Substitutions in a minibinder against a DUF192 domain-containing protein

The surface that the binder covers on this target, a DUF192 domain-containing protein from Chloroflexota, is largely aromatic and nonpolar. A helical stretch presents phenylalanine, tryptophan and methionine, and nearby loops add more of the same, along with histidines. All structures and outcomes here are computed predictions, plausible but untested by experiment.

Target sequence: MLQVDNLTQRTRIVQDGRVANTFWTRMKGLMGVRDLPPGDGLLLTPANSIHTHFMAIPIDVLYVRSDGRVIDVDENLRPWRFARIRRQARFVIELPAGTIARQGIAVGDTIGIHY

Starting binder, 76 residues: DLFEKLYKALQKIIDLQDFISPEDEELVPQLYKKLMRVLAEAKNGKNKKETKKVLSKIYEKFKKIADKAEKKKAAQ

Predicted starting complex, target first:
Amino acid sequence: MLQVDNLTQRTRIVQDGRVANTFWTRMKGLMGVRDLPPGDGLLLTPANSIHTHFMAIPIDVLYVRSDGRVIDVDENLRPWRFARIRRQARFVIELPAGTIARQGIAVGDTIGIHY
Amino acid sequence: DLFEKLYKALQKIIDLQDFISPEDEELVPQLYKKLMRVLAEAKNGKNKKETKKVLSKIYEKFKKIADKAEKKKAAQ
Repeated sequence: MLQVDNLTQRTRIVQDGRVANTFWTRMKGLMGVRDLPPGDGLLLTPANSIHTHFMAIPIDVLYVRSDGRVIDVDENLRPWRFARIRRQARFVIELPAGTIARQGIAVGDTIGIHY
Repeated sequence: DLFEKLYKALQKIIDLQDFISPEDEELVPQLYKKLMRVLAEAKNGKNKKETKKVLSKIYEKFKKIADKAEKKKAAQ
């Protein structure tokens, strides 16, 4: 069970999420998902980019360095897109669209990842 | 349409992962990489007719893998 905390803001980003750490789980990703409720999320590891092909909904994305620092974000990344590569990212976290704005997640925040 | 067919074939392959042959387990990542490359090139506005042709060929290969896995599951 994936849990993600924003240690800088002392908030919970992901309560009960999934990890994609194999070819098969990365290929599956969030393909065909029509509802991603608050508290859900997907961690891709290792990863420094994603795409949204075959997705049904937009998402928010965190690009995270190995030390847990958020180095970049994509807000409301729409289906059928390729995200730019972030060379310093080791983790990518896919979240419900609007999560970044609602929680005020910022580049420079440090997050904790537990699974 | 072709994208819906690709989606369904990929989803079936994922669902039947335990029944994918060792050869096809090596082939699926190669085909998936090719699919992503073709989709990226198509976004750049290249020849739509040729792109559809290549996508159809990739679909047929995924379908063959999915059908083979489905038969293996049914024989269980």

On the target, F23, W24, R26, M27 and K28 form the helical part of the site, while M31, G32, H51, H53, F54, W80, R81 and F82 lie in loops. The binder meets them with its first two helices and the connecting loop. Substitutions are always in the binder, and each variant is compared with the parent, the best design so far.

Q17→P changes a binder loop residue that rests against the target's W24. The variant is predicted to bind about as well as the parent, which is kept. Proline makes no steady target contact, while the binder's I14 picks up the target's M31. The glutamine contact appears dispensable, or else the gain offsets its loss.

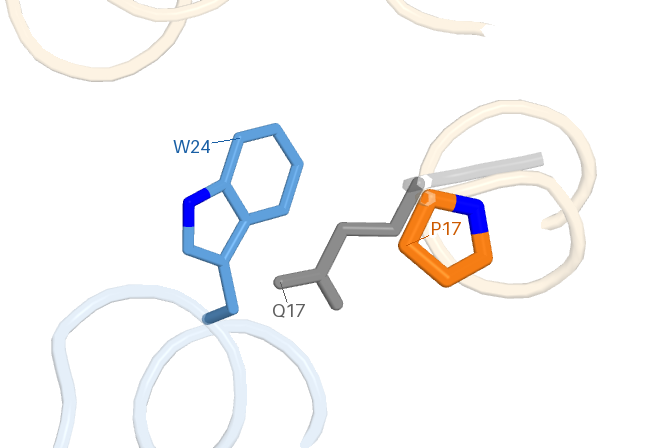
Q17→P beside the target's W24, with the old side chain in gray, the new one in orange and target residues in blue. The close-ups each come from a single predicted structure, whose polar contacts are dashed; the description keeps to bonds found in a majority of the models.

V28→I enlarges a valine in helix 2 that touches the target's F23, W24 and M27. The calculation disfavors it. Isoleucine reaches the same residues, so the contacts do not explain the loss, though the space may be too snug for another carbon.

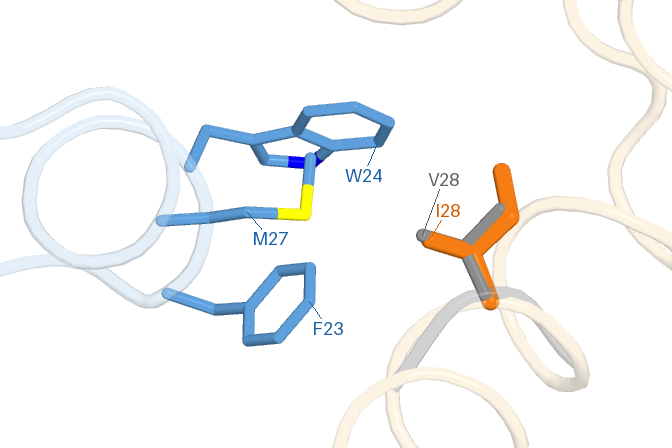
V28→I among the target's F23, W24 and M27.

L10→V + Q11→V + Q17→W alters helix 1 and the loop. L10 lies against the target's M31 and F54, Q11 grazes M31, and Q17 meets W24. Predicted binding is far worse, and the model finds no reliable placement for the binder. Valine has less reach than leucine and is a poorer helix former, but the blame cannot be assigned to one substitution.

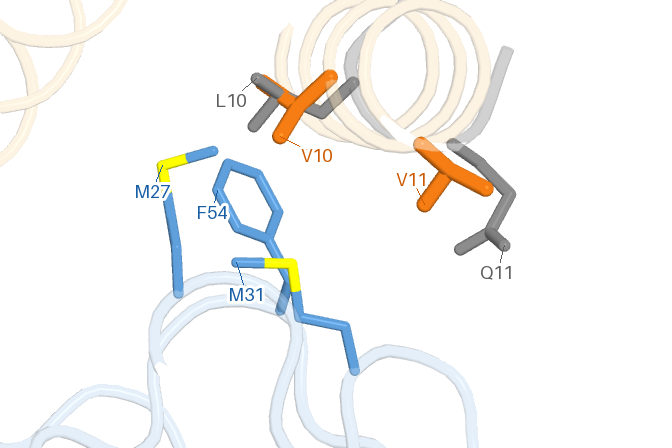
L10→V and Q11→V with the target's M27, M31 and F54.

M36→F + L39→M acts on helix 2, where M36 contacts the target's H51 and F82, and L39 contacts H53 and F82. This pair is strongly disfavored by the calculation, and the position of the binder becomes uncertain. A rigid ring at 36 may crowd the target's loops, although the methionine could also contribute.

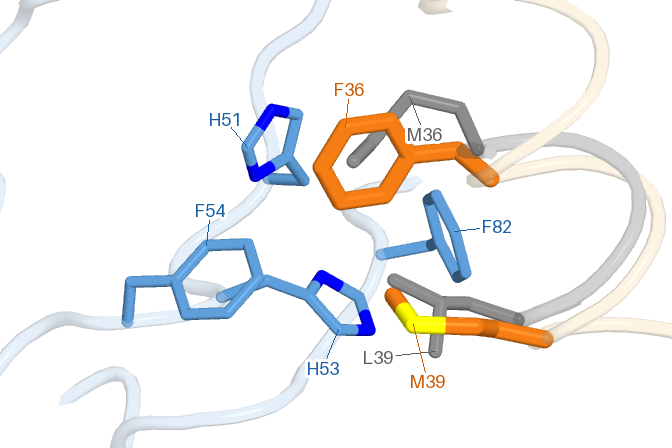
M36→F and L39→M near the target's H51, H53, F54 and F82.

I14→T + K43→I replaces a helix 1 isoleucine lying on the target's M27 and K28, and a helix 2 lysine close to the like charge of the target's R81. The variant is predicted to bind far more weakly, with no dependable bound structure. Any relief of repulsion is evidently insufficient. The smaller, more polar threonine may cover the target's helix poorly, but it is not tested alone.

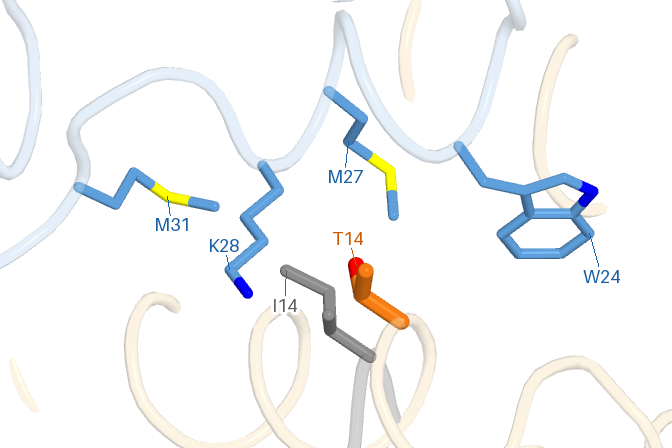
I14→T with the target's W24, M27, K28 and M31.

L39→I moves the branch point of the side chain that meets the target's H53 and F82. It is predicted to bind worse. Isoleucine keeps both partners, and the binder's K43 even gains packing against H53 and hydrogen bonds to H53 and the W80 backbone. These gains do not account for the outcome; leucine's shape or greater helix preference may matter more.

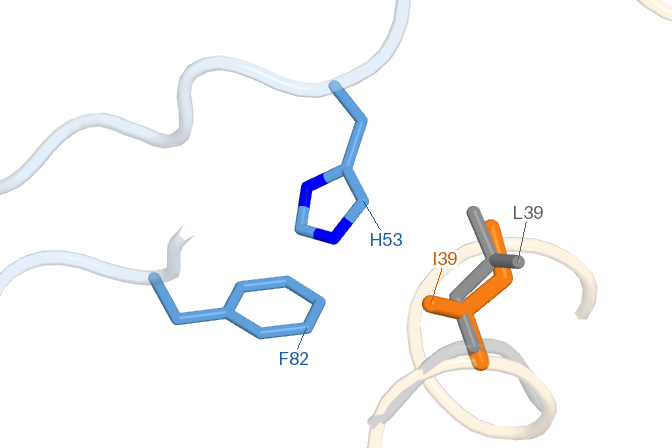
L39→I against the target's H53 and F82.

L2→I + F3→Y changes the start of helix 1, where L2 has no steady target contact and F3 leans on the target's W80. The calculation favors the pair, and it becomes the parent. I2 still makes no lasting contact, and Y3 still meets W80. Tyrosine preserves the aromatic pairing and adds a hydroxyl that could suit an exposed edge, but the contacts reveal no clear cause.

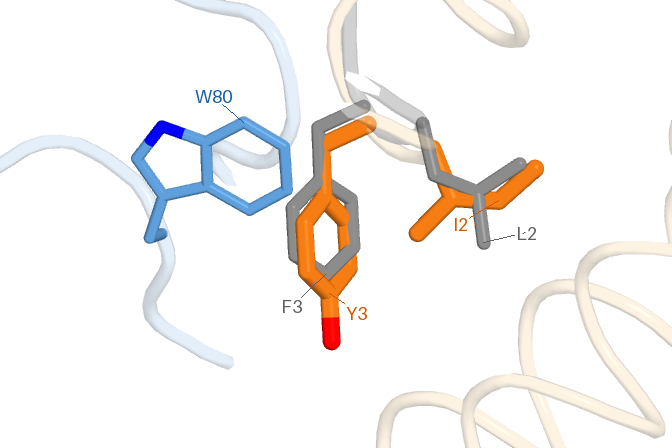
F3→Y and L2→I, shown with the target's W80.

P29→K replaces a proline in helix 2 that touches the target's F23. This variant is predicted to bind more tightly and is carried forward. Lysine keeps the F23 contact, the binder's E25 now reaches the target's W24, and the binder's Y32 loses F23. Lysine can lay its carbon chain against a ring while leaving its charge in water, and removing proline may also let the helix settle differently.

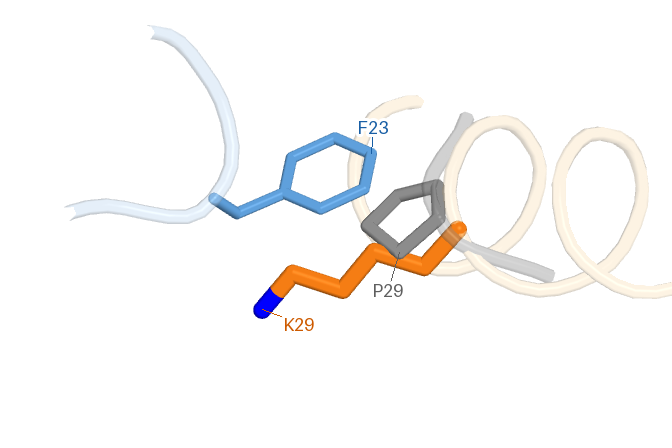
P29→K next to the target's F23.

L10→R + I14→K + E25→K puts positive charges at binder positions that contact the target's M31 and F54, M27 and K28, and W24, respectively. Binding is predicted to be much worse, and no trustworthy complex emerges. Burying charge against nonpolar groups, near the target's own R26 and K28, is a likely cost.

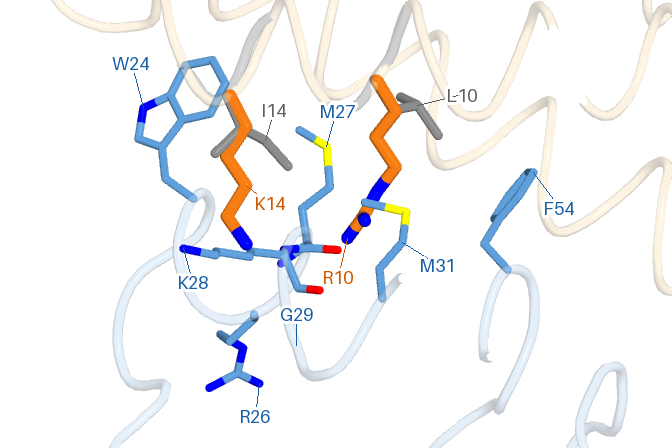
L10→R and I14→K, with the variant laid onto the earlier design's pose, near target residues including M27, K28, M31 and F54.

Y3→F + Q11→H + K29→V changes the binder's partners for the target's W80 and F23, along with the glutamine that brushes M31. The combination is disfavored by the calculation. F3 and V29 retain their partners, while H11 has no steady contact. The binder's E25 gains a hydrogen bond to W24, and its Y32 regains F23. The result is consistent with a preference for Y3 or K29, without separating them.

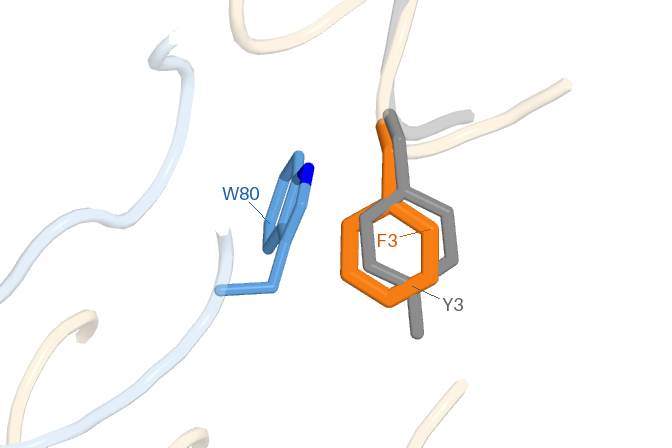
Y3→F beside the target's W80.

K29→W + L35→V enlarges the helix 2 residue on the target's F23 and shortens one on its F54. The variant is predicted to bind far worse. W29 still meets F23, but V35 hardly reaches F54, and the binder's V28 loses F23 and W24. The binder's I14 gains W24, and its E25 gains F23 and a hydrogen bond to W24. These seem poor compensation for the loosened packing along helix 2.

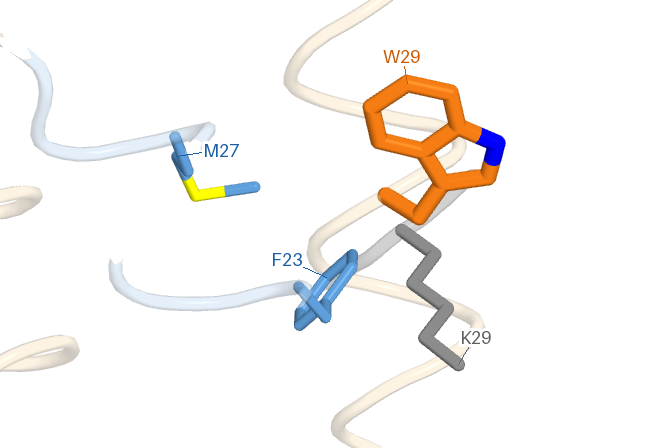
K29→W with the target's F23 and M27.

Q11→M + K29→H replaces the binder's light touch on the target's M31 and its lysine on F23. Weaker binding is predicted. M11 now packs against M31 and H29 keeps F23, but the binder's L10 loses M31. Methionine may simply take over its neighbor's contact, and histidine may suit position 29 less well.

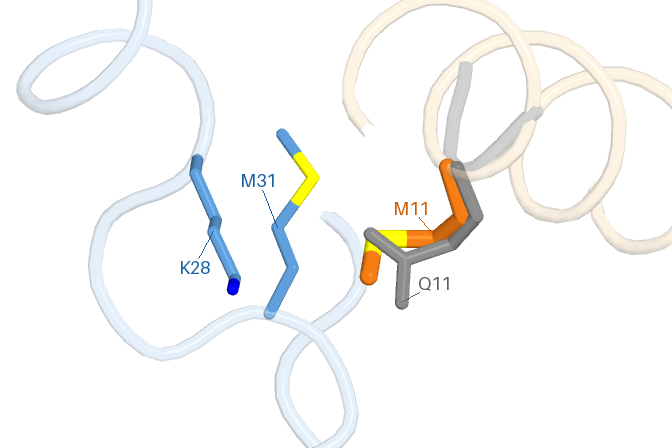
Q11→M near the target's K28 and M31.

L10→Q + I13→L + M36→L spans both helices. L10 contacts the target's M31 and F54, I13 contacts W24, and M36 contacts H51 and F82. The variant is predicted to bind better and becomes the parent. Q10 keeps leucine's partners and adds M27, while L13 and L36 preserve the contacts at their positions. The binder's Q11 now rests on M31, and its Y32 returns to F23. Glutamine's slender, uncharged side chain may fit well between the methionines, though the credit belongs to the set.

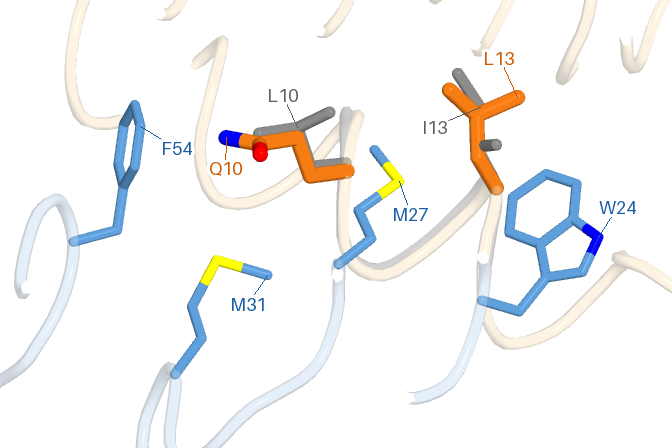
L10→Q and I13→L with the target's W24, M27, M31 and F54.

L36→M + K43→M restores methionine against the target's H51 and F82 and removes a lysine that, in this parent, hydrogen bonds to the target's W80 backbone while sitting near R81. The calculation disfavors the change. M36 keeps the same partners, and M43 trades the hydrogen bond for contact with F82. Either substitution could be responsible.

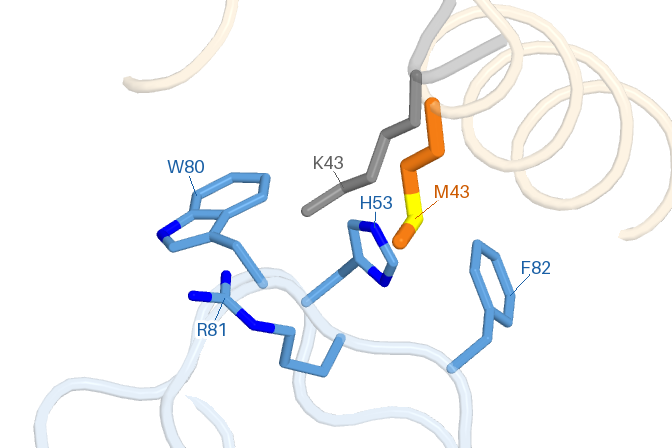
K43→M among the target's H53, W80, R81 and F82.

K43→Y replaces that same lysine alone, removing its bond to the target's W80 and its charge near R81. Predicted binding is essentially unchanged, and the parent stays. Tyrosine has no steady target contact, so the lost bond and the relieved repulsion may cancel, or both may be minor. This hints that L36→M contributes to the previous loss, although methionine and tyrosine need not behave alike at 43.

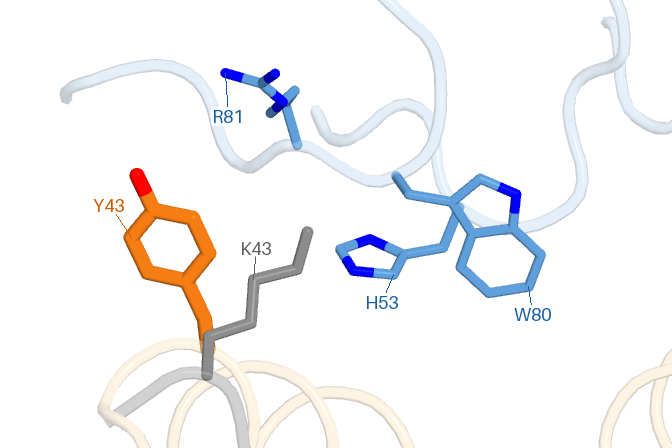
K43→Y near the target's H53, W80 and R81.

E25→D shortens the acidic helix 2 residue lying against the target's W24. It is predicted to bind more weakly. Aspartate forms a hydrogen bond to W24 in place of the packing, and the binder's V28 loses the target's M27. With the charge unchanged, glutamate's extra carbon seems more useful than the new bond.

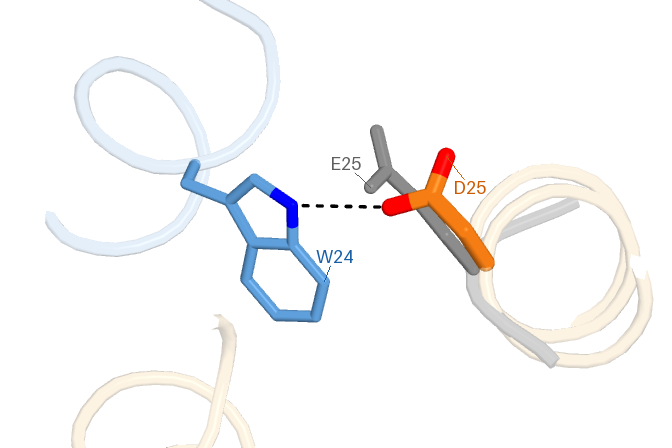
E25→D beside the target's W24.

K29→R + L39→E changes the binder's lysine on the target's F23 and the leucine now touching H53, F54 and F82. The calculation strongly disfavors it. The binder adopts a different pose, with R29 against the target's F54 and W80, and E39 against W24 and K28, forming a salt bridge to the latter. A carboxylate is probably unwelcome in leucine's aromatic surroundings, and the salt bridge belongs to a poorer arrangement.

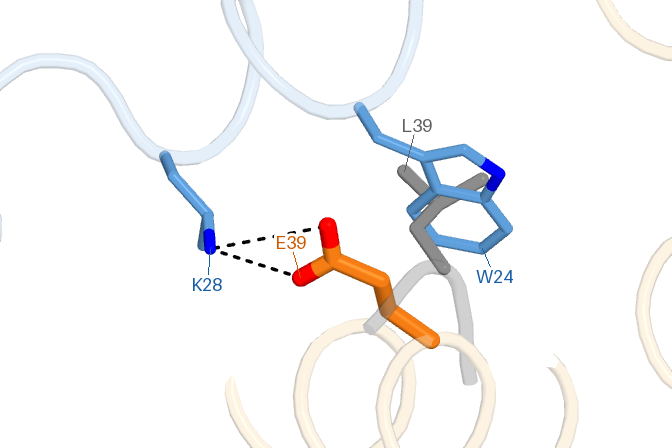
L39→E with the target's W24 and K28, the old binder laid onto the new pose.

Q10→W + Y32→Q replaces the glutamine on the target's M27, M31 and F54, and a helix 2 tyrosine that touches F23 and M27 and hydrogen bonds to H51. Much weaker binding is predicted. W10 keeps its partners and bonds to the M27 backbone, but Q32 retains only F23. The binder's Y7 also loses the target's G32, L35 loses F54, and K43 loses its bond to W80. Tryptophan may wedge the surfaces apart while glutamine fails to span the gap that tyrosine fills.

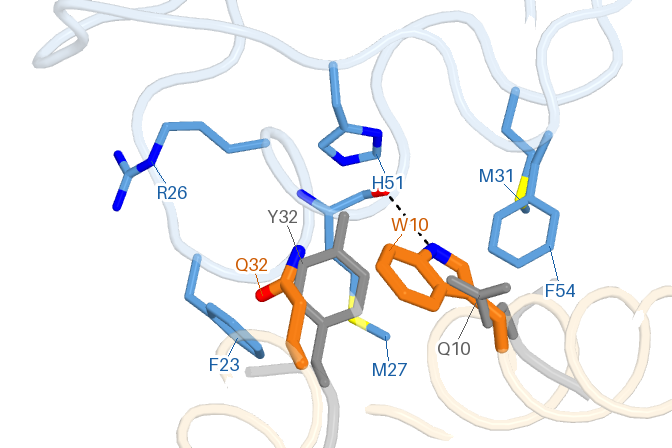
Q10→W and Y32→Q with the target's F23, R26, M27, M31, H51 and F54.

L13→R + Q17→R + V28→L alters binder residues that all touch the target's W24, with V28 also on F23 and M27. The variant is predicted to bind far worse and has no well-defined docking position. The arginines bring charge to a largely nonpolar patch, and leucine, like isoleucine earlier, may be too large at 28.

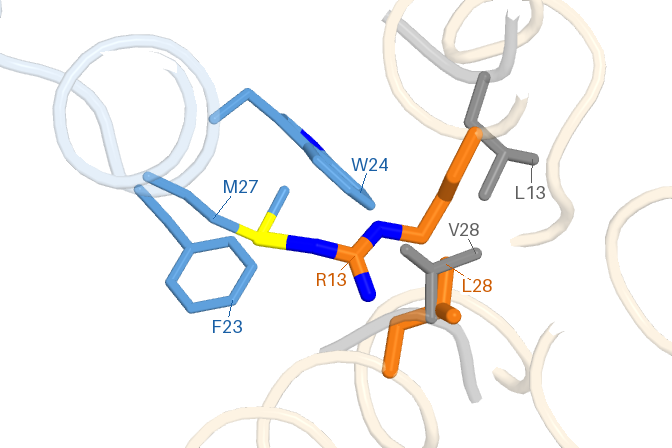
V28→L and L13→R around the target's F23, W24 and M27.

The best design is the parent carrying L2→I + F3→Y + L10→Q + I13→L + P29→K + M36→L. It is predicted to bind far better than the start, and its interface is modelled with confidence.

Final sequence: DIYEKLYKAQQKLIDLQDFISPEDEELVKQLYKKLLRVLAEAKNGKNKKETKKVLSKIYEKFKKIADKAEKKKAAQ

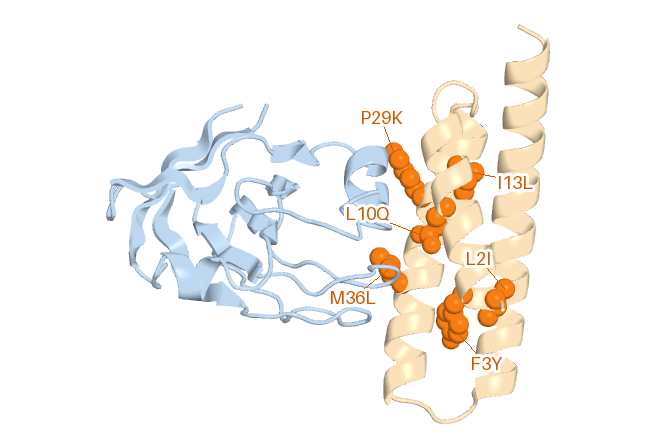
The final complex, with the target in pale blue, the binder in pale orange and side chains that differ from the start as orange spheres.

The predictions favor close, mostly nonpolar packing over both parts of the site. On the target's helix, F23, W24 and M27 are covered by the binder's aliphatic L13, I14 and compact V28, flanked by the longer E25 and K29. The binder's Y32 links this patch to the target's H51 through a hydrogen bond. Over the target's M31 and F54, the favored design uses L6, Y7, Q10 and L35, so an uncharged polar side chain is acceptable at 10. Binder leucines at 36 and 39 cover the target's histidines and F82, and an aromatic residue at 3 meets W80. Positions 17 and 43 each tolerate a substitution that gives up their contacts.

Single substitutions argue against isoleucine at 28 or 39 and against shortening E25, and they favor lysine over proline at 29. Combined substitutions suggest, less certainly, avoiding charge at 10, 13, 14 and 39, bulky rings at 10, 29 and 36, and smaller side chains at 14, 32 and 35. An added hydrogen bond or salt bridge is not enough to improve predicted binding when the surrounding fit suffers.